Substitutions in a nanobody designed against ribosomal protein bL21

Target, large ribosomal subunit protein bL21: MYAIIKTGGKQYKVAEGDSVFVEKLDAAEGSEVTFDEVILVANGDDVKVGTPLVDGAKVTAKVEKQGKEKKVVTFKYKPKKHSHSKYGHRQPYTKVTVEKIEA

Starting nanobody (VHH): QVQLQESGGGLVQAGGSLRLSCAASGSISDDTLMGWYRQAPGKQRELVAHSFKSYVTNYADSVKGRFTISRDNAKNTVYLQMNSLKPEDTAVYYCNALDFRSHYQADDYWGQGTQVTVSS

A model of the two together, with the target as the first chain:
């Protein structure tokens, strides 16, 4: 069973027990959050697709960590021998563990 | 990586029909959520229809019974058959794909849009 949730302008595929990194949430570490913008819930062959959201669906998760992480997909074709620059803007994120999907 | 291109828009009289096409430059799989959205002047973009897997479709209430979404994964193309068109269907129609290639975060792709104008 999995859901597609929308939070922070992004969409995530989540299943119970998953740890995911989402756009930063205003919630304390160790607290519980509810995602009620659910686009789709799939339970085997039983699939509910929202119009745009699945009515009454929600995903409950535990906030594990508030942090910042560099989110850069950059590969140099021929990296320099001495090039070890770690320039980048760390992106705020919230790590959550998905506890329950209710549809 | 995936580029979406809508076509088939135009001017049509009320009660008429149009068929929109959305061609994708990459593969569309059963796990890609395809959608049609529309935006009228001065309004927010709204959902028209979704297609997921070979057997799941859903429609906004305002278009049920008049519009049909379909997909041809072999041609990487999604269609919107629009029948019994009304002036309130006038909008720019956008194709959307949500693709889950990179684990849990979706890749969200949008086309440029195609204008549909329904005259009374």
């Amino acid at each position: 069973m999995y859901a597609i949730i929308k939070t922070g302008g992004k969409q995530y595929k989540v299943a119970e027990g998953d740890s995911v990194f989402v756009e930063k949430l205003d919630a304390a570490e160790g607290s519980e959050v509810t995602f009620d913008e659910v686009i789709l819930v799939a339970n085997g062959d039983d699939v509910k697709v929202g119009t745009p959201l699945v009515d009454g669906a929600k995903v409950t998760a535990k906030v594990e960590k508030q942090g910042k992480e560099k989110k850069v997909v950059t590969f140099k074709y021929k990296p320099k021998k001495h090039s070890h620059s770690k320039y980048g803007h760390r992106q705020p994120y919230t790590k959550v563990t998905v506890e329950k999907i209710e549809a | 990586q995936v580029q979406l291109q809508e076509s088939g828009g135009g001017l049509v009289q009320a009660g008429g029909s149009l068929r929109l096409s959305c061609a994708a430059s990459g593969s569309i799989s059963d796990d890609t959520l395809m959608g049609w959205y529309r935006q009228a002047p001065g309004k927010q973009r709204e959902l028209v229809a979704h297609s997921f897997k070979s057997y799941v479709t859903n429609y906004a209430d305002s278009v049920k019974g008049r519009f049909t979404i379909s997909r041809d994964n072999a041609k990487n193309t999604v269609y919107l058959q629009m029948n019994s068109l009304k002036p309130e269907d006038t909008a720019v129609y956008y194709c959307n794909a949500l693709d889950f290639r990179s684990h849990y975060q979706a890749d969200d792709y949008w086309g440029q849009g195609t204008q549909v104008t329904v005259s009374s």

The site comprised target strand residues Y2, I4, K10 to K13, I39, L40, V47 and V49, and loop residues G9, D45 and G50 to P52. The nanobody's CDR3 lay along target Q11 to K13, while CDR2 and framework residue L47 covered the region around target V47 to P52. Residues are numbered sequentially along each chain, not by an antibody scheme. All structures and binding outcomes were computed, and none was measured. Each candidate was made from, and compared with, the best design so far, termed the baseline.

The first candidate carried Y104P in CDR3, where the tyrosine had rested against target Y12, V20 and F21 and formed a backbone-to-backbone hydrogen bond with target K13. Predicted binding after Y104P improved, and the candidate became the baseline. Proline kept the hydrogen bond and gave up the packing, suggesting that the large ring had cost more to accommodate than its contacts returned.

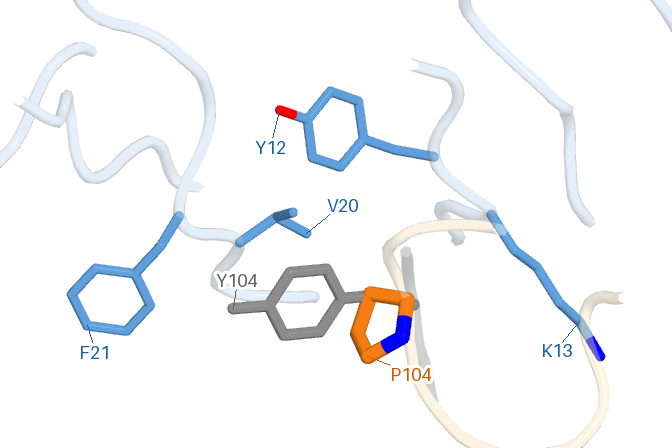
Y104P with target Y12, K13, V20 and F21; close-ups show the old side chain in gray, the new one in orange and target residues in blue. Dashes in these pictures mark polar contacts in a single prediction; the description keeps to bonds found in a majority of the models.

K53P replaced a CDR2 lysine that had no persistent target contact. Applied to the baseline, it was predicted to disfavor binding and was not retained. Proline grazed target Y2, and contacts shifted elsewhere. Binder D31 gained a salt bridge to target K13, binder F52 exchanged target V47 for Y2 and I4, and binder L47 and V56 lost target P52 and V49, respectively. Proline's restricted backbone may have changed how CDR2 was seated.

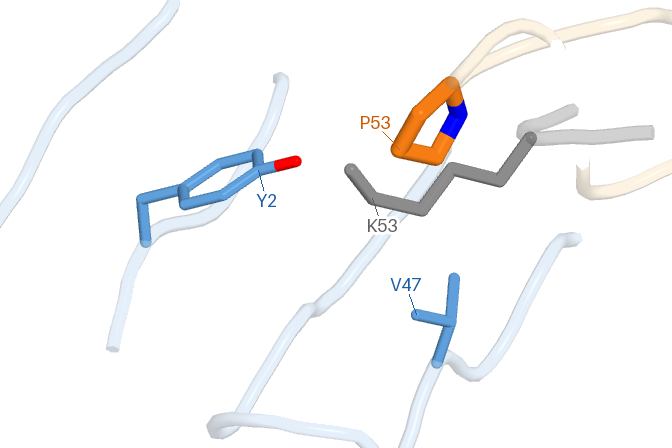
K53P with target Y2 and V47.

S102Y changed a CDR3 serine that made no stable contact with the target. In its presence, modelled binding appeared enhanced, and the substitution joined Y104P in the baseline. The tyrosine made no stable contact either, so the contacts did not explain the gain.

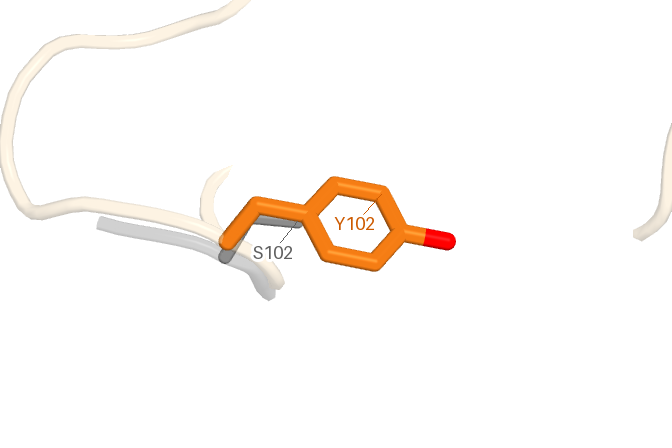
S102Y, with no target residue close enough to be drawn.

Q105E introduced a negative charge in CDR3, where glutamine lay against target K10 and Y12. Computed binding after Q105E was essentially unchanged, and the baseline kept glutamine. Glutamate preserved both contacts and added a salt bridge to target K10, whose benefit may have been offset by the cost of partly desolvating the charges.

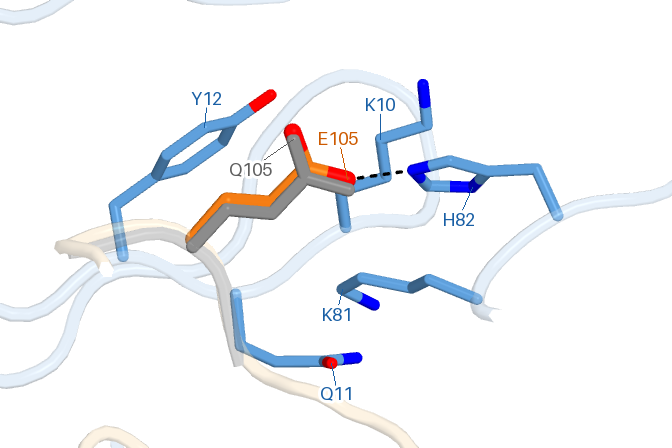
Q105E with target K10, Q11, Y12, K81 and H82.

D108E lengthened an acidic CDR3 side chain that only brushed target Q11. The substitution was predicted to favor binding and was carried forward, giving the baseline Y104P+S102Y+D108E. Glutamate made light contact with both G9 and Q11 of the target. Its extra methylene may have placed the carboxylate more comfortably, although such marginal contacts offered little evidence.

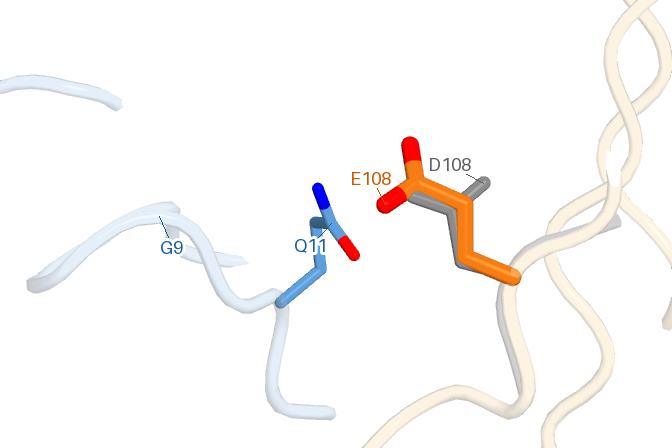
D108E with target G9 and Q11.

Y55H altered a CDR2 tyrosine in glancing contact with target D45 and V47. With histidine present, predicted binding appeared unaffected, and the baseline stood. The smaller ring had no lasting contact with the target, which implied that the tyrosine's peripheral contacts had contributed little.

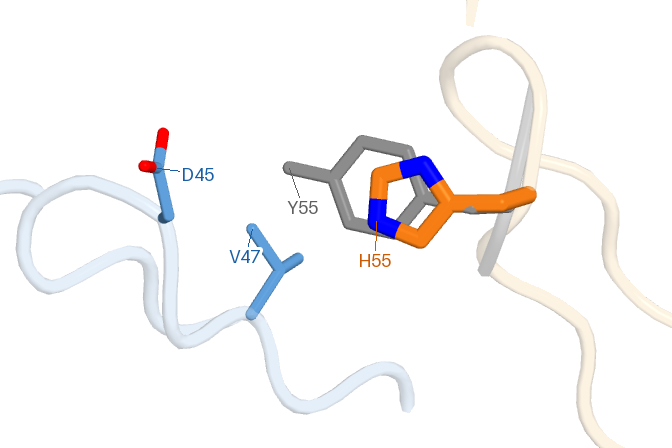
Y55H with target D45 and V47.

D31N removed the charge from a CDR1 aspartate that did not consistently touch the target. Modelled binding after D31N stayed about the same, and the substitution was not adopted. Asparagine formed a hydrogen bond to target K13, but this may simply have replaced similar bonds that both side chains could make with water.

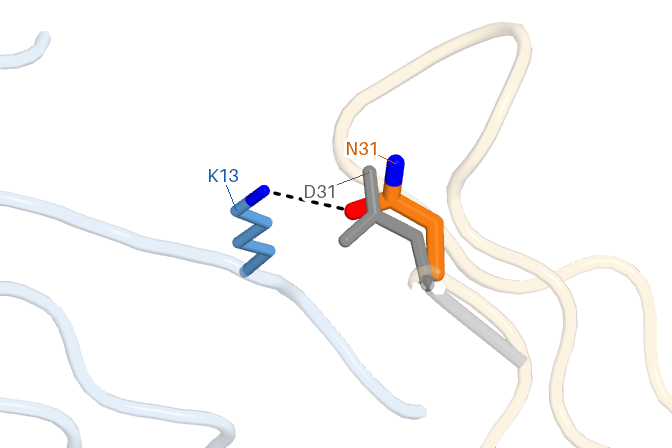
D31N with target K13.

P104A revisited the CDR3 position whose proline engaged the target only through the backbone hydrogen bond to K13. Applied to the baseline, it was neutral for predicted binding, and proline was kept. Alanine made the same bond. Because the more flexible alanine served about as well, the earlier gain probably came from removing the tyrosine rather than from stiffening the loop.

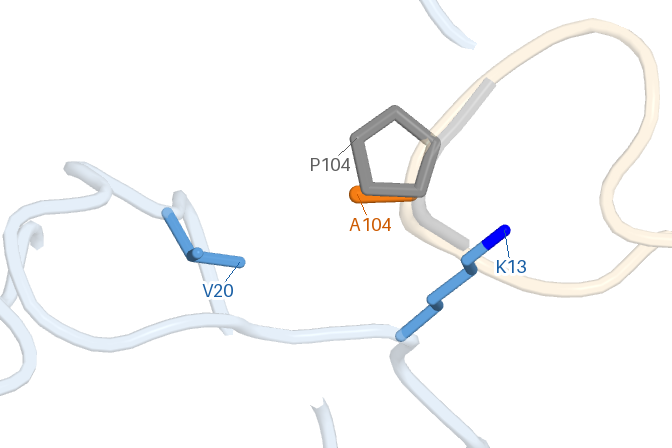
P104A with target K13 and V20.

N58D changed a CDR2 asparagine that hydrogen-bonded to the backbone of target V49 and lay against target V49 and T51. In its presence, computed binding appeared diminished, and the candidate was set aside. Aspartate retained only the contact with target T51. The two side chains are nearly the same shape, but a carboxylate cannot donate a hydrogen bond to a backbone carbonyl, which likely accounted for the loss.

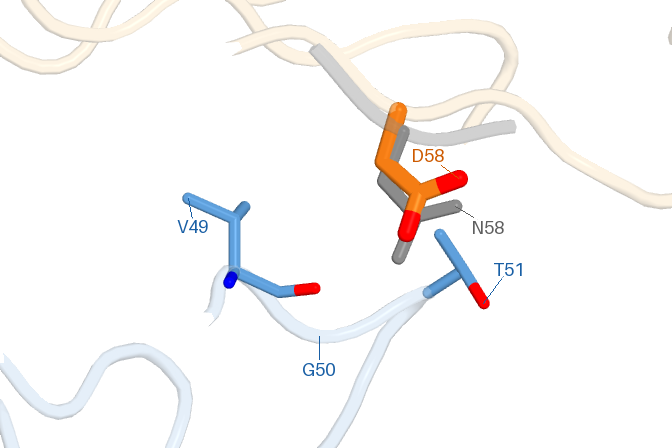
N58D with target V49, G50 and T51.

F100W enlarged the CDR3 ring that nestled against target I4, Q11, Y12 and K13. Predicted binding after F100W was little changed, and phenylalanine remained in the baseline. Tryptophan kept target I4 and K13 but traded Q11 and Y12 for Y2 and L40. This part of the target apparently had room for a larger, mostly nonpolar ring, with the new contacts roughly balancing those lost.

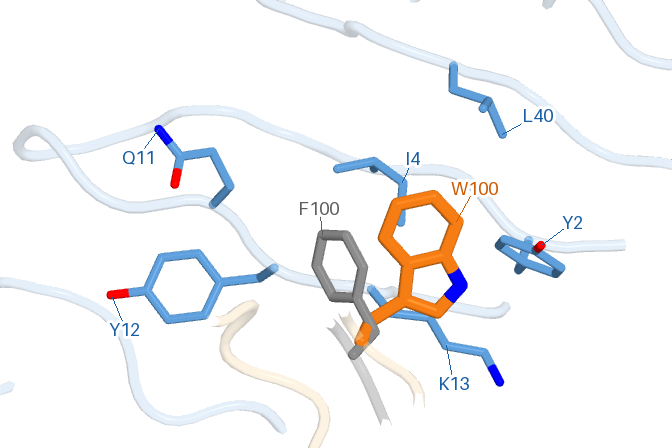
F100W with target Y2, I4, Q11, Y12, K13 and L40.

P104W placed an indole at the CDR3 position where proline shared a backbone hydrogen bond with target K13. The substitution was computed to disfavor binding and was dropped. Tryptophan kept the bond and restored the contacts with target Y12, V20 and F21 that tyrosine had made. Both aromatics thus fared worse than proline, whereas alanine matched it, suggesting that bulk here hindered the fit of CDR3 against the target strand despite touching more of the surface.

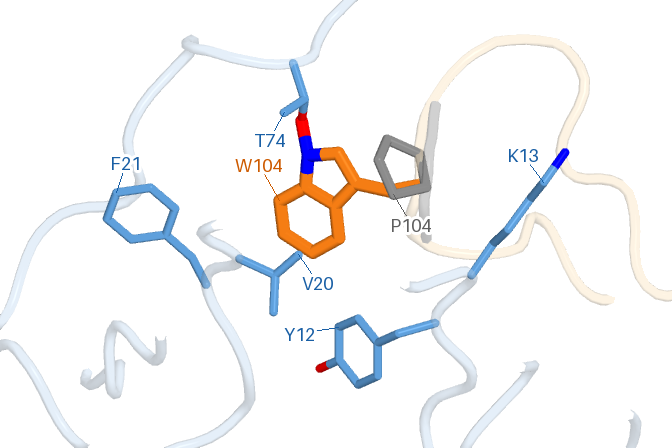
P104W with target Y12, K13, V20, F21 and T74.

V56L extended a CDR2 valine that sat against target V47 and V49. With leucine present, modelled binding appeared weaker, and valine was retained. Leucine reached only target V47. The compact, beta-branched valine probably fitted across both target valines in a way that the longer side chain, although also hydrophobic, could not.

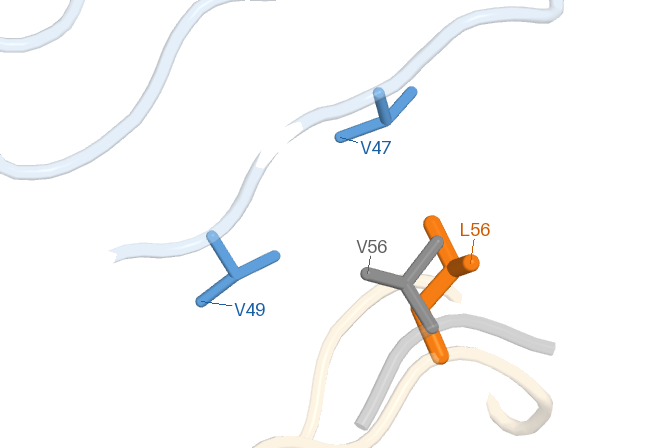
V56L with target V47 and V49.

E108Y exchanged the CDR3 glutamate, in light contact with target G9 and Q11, for an aromatic residue. Predicted binding after E108Y was greatly reduced, and the baseline was left as it was. Tyrosine packed against target Q11 and no longer reached G9. Loss of the negative charge, added bulk or both may have been responsible, but the small change in contacts did not explain so large a decline.

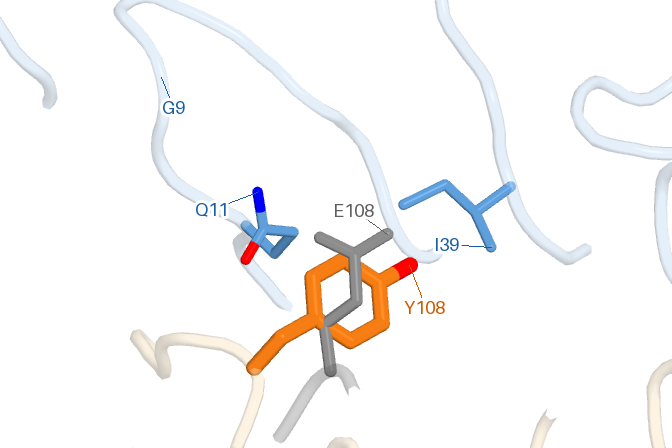
E108Y with target G9, Q11 and I39.

T57I replaced a CDR2 threonine that just reached target V49. Applied to the baseline, it was predicted to disfavor binding and was not kept. Isoleucine made the same faint contact, so the interface offered no direct explanation. One possibility was that threonine helped to position its neighbors, binder V56 and N58.

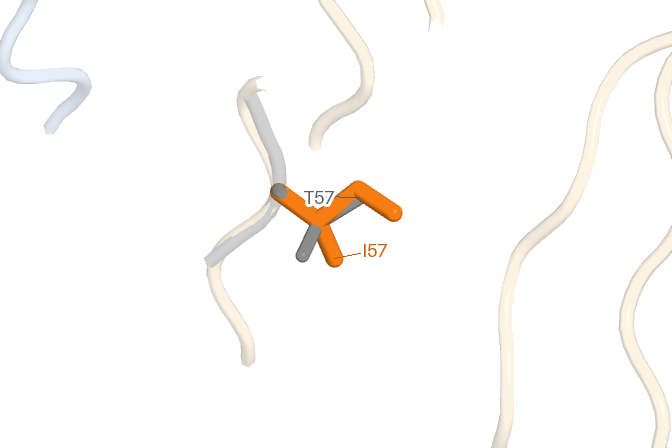
T57I, with no target residue near enough to be shown.

F100N put a small polar side chain in place of the CDR3 phenylalanine that contacted target I4, Q11, Y12 and K13. In its presence, computed binding appeared sharply diminished, and the candidate was discarded. Asparagine touched only target K13, while binder L98 picked up a contact with target I4. That contact was evidently a poor replacement for the broad nonpolar face of the ring.

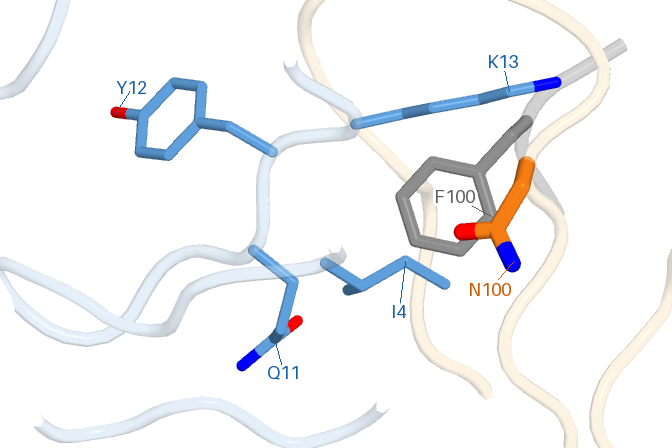
F100N with target I4, Q11, Y12 and K13.

F100Y added a hydroxyl to the same phenylalanine, which lay on target I4 and Q11 to K13. Modelled binding after F100Y was much reduced, and phenylalanine was again retained. Tyrosine held target I4 and K13 but lost Q11 and Y12, without gaining the contacts that tryptophan had found. Since the larger tryptophan was tolerated, size alone was an unlikely cause; the hydroxyl may have been poorly accommodated in nonpolar surroundings.

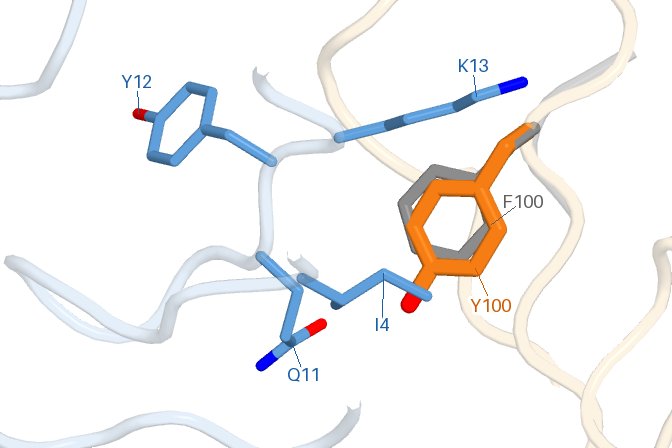
F100Y with target I4, Q11, Y12 and K13.

H50N changed a CDR2 histidine that leaned on target V49 and hydrogen-bonded to the backbone of target G50. The substitution was predicted to disfavor binding and was not carried forward. Asparagine preserved the hydrogen bond but lost the packing, which suggested that the imidazole ring contributed through its contact with the valine as well as through its polar nitrogen.

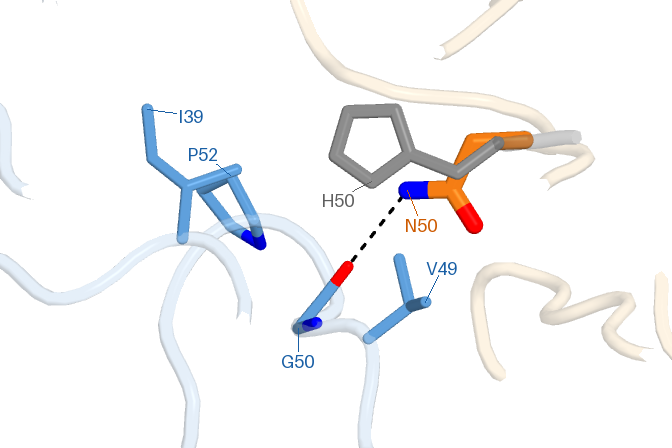
H50N with target I39, V49, G50 and P52.

E108I introduced a branched nonpolar residue where the CDR3 glutamate skimmed target G9 and Q11. With isoleucine present, predicted binding appeared diminished, and glutamate stayed. Isoleucine made only a marginal contact with target Q11. Taken with the results for aspartate and tyrosine, this suggested a preference for both the charge and the reach of glutamate, although no salt bridge to the target was seen at this position.

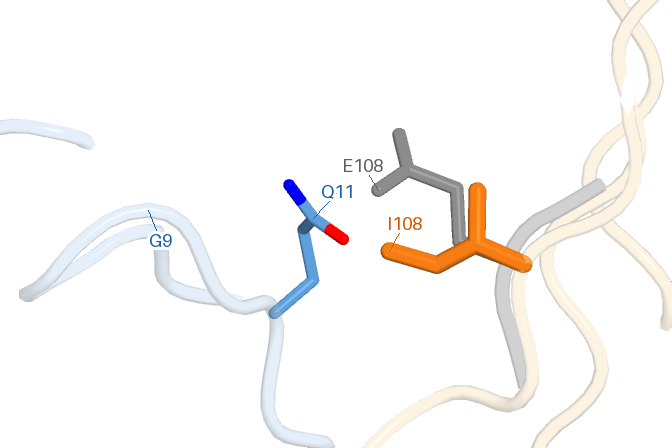
E108I with target G9 and Q11.

The best design overall was Y104P+S102Y+D108E, with all its substitutions in CDR3. Its predicted binding was far better than that of the starting nanobody, and its interface was modelled with confidence.

Final nanobody: QVQLQESGGGLVQAGGSLRLSCAASGSISDDTLMGWYRQAPGKQRELVAHSFKSYVTNYADSVKGRFTISRDNAKNTVYLQMNSLKPEDTAVYYCNALDFRYHPQADEYWGQGTQVTVSS

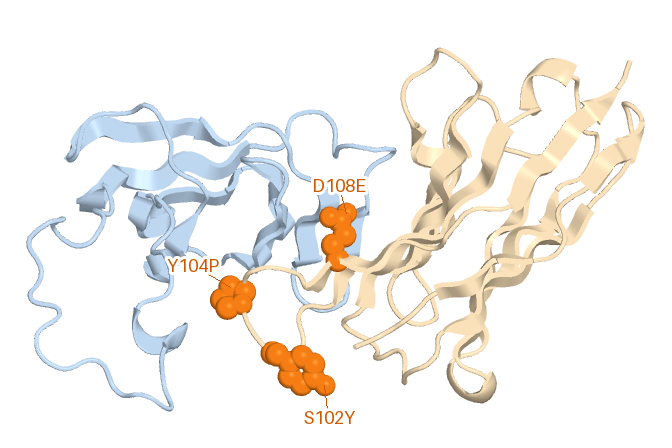
The whole final complex, with the target in pale blue, the binder in pale orange and the side chains of Y104P+S102Y+D108E as orange spheres.

Against this target, the predictions favored a CDR3 that paired its backbone with the target strand, through binder position 104 to target K13 and binder A106 to target Q11, with binder L98 and Q105 packing alongside. Binder position 100 called for a largely nonpolar aromatic ring over target I4, either phenylalanine or tryptophan, and position 104 for a small residue, proline or alanine. Tyrosine at binder position 102 and glutamate at 108 were also preferred, for reasons that the contacts left unclear. In CDR2, the predictions favored V56 spanning target V47 and V49, together with H50 and N58, each of which combined packing with a hydrogen bond to the target backbone. Binder L47 and F52 completed this surface but were not varied.

The largest predicted penalties came from asparagine or tyrosine at binder position 100 and tyrosine at 108. The predictions also disfavored large aromatics at 104, proline at 53, leucine at 56, isoleucine at 57 or 108, and loss of the ring at 50 or the amide at 58. Extra polar contacts to target K10 and K13 brought no predicted benefit.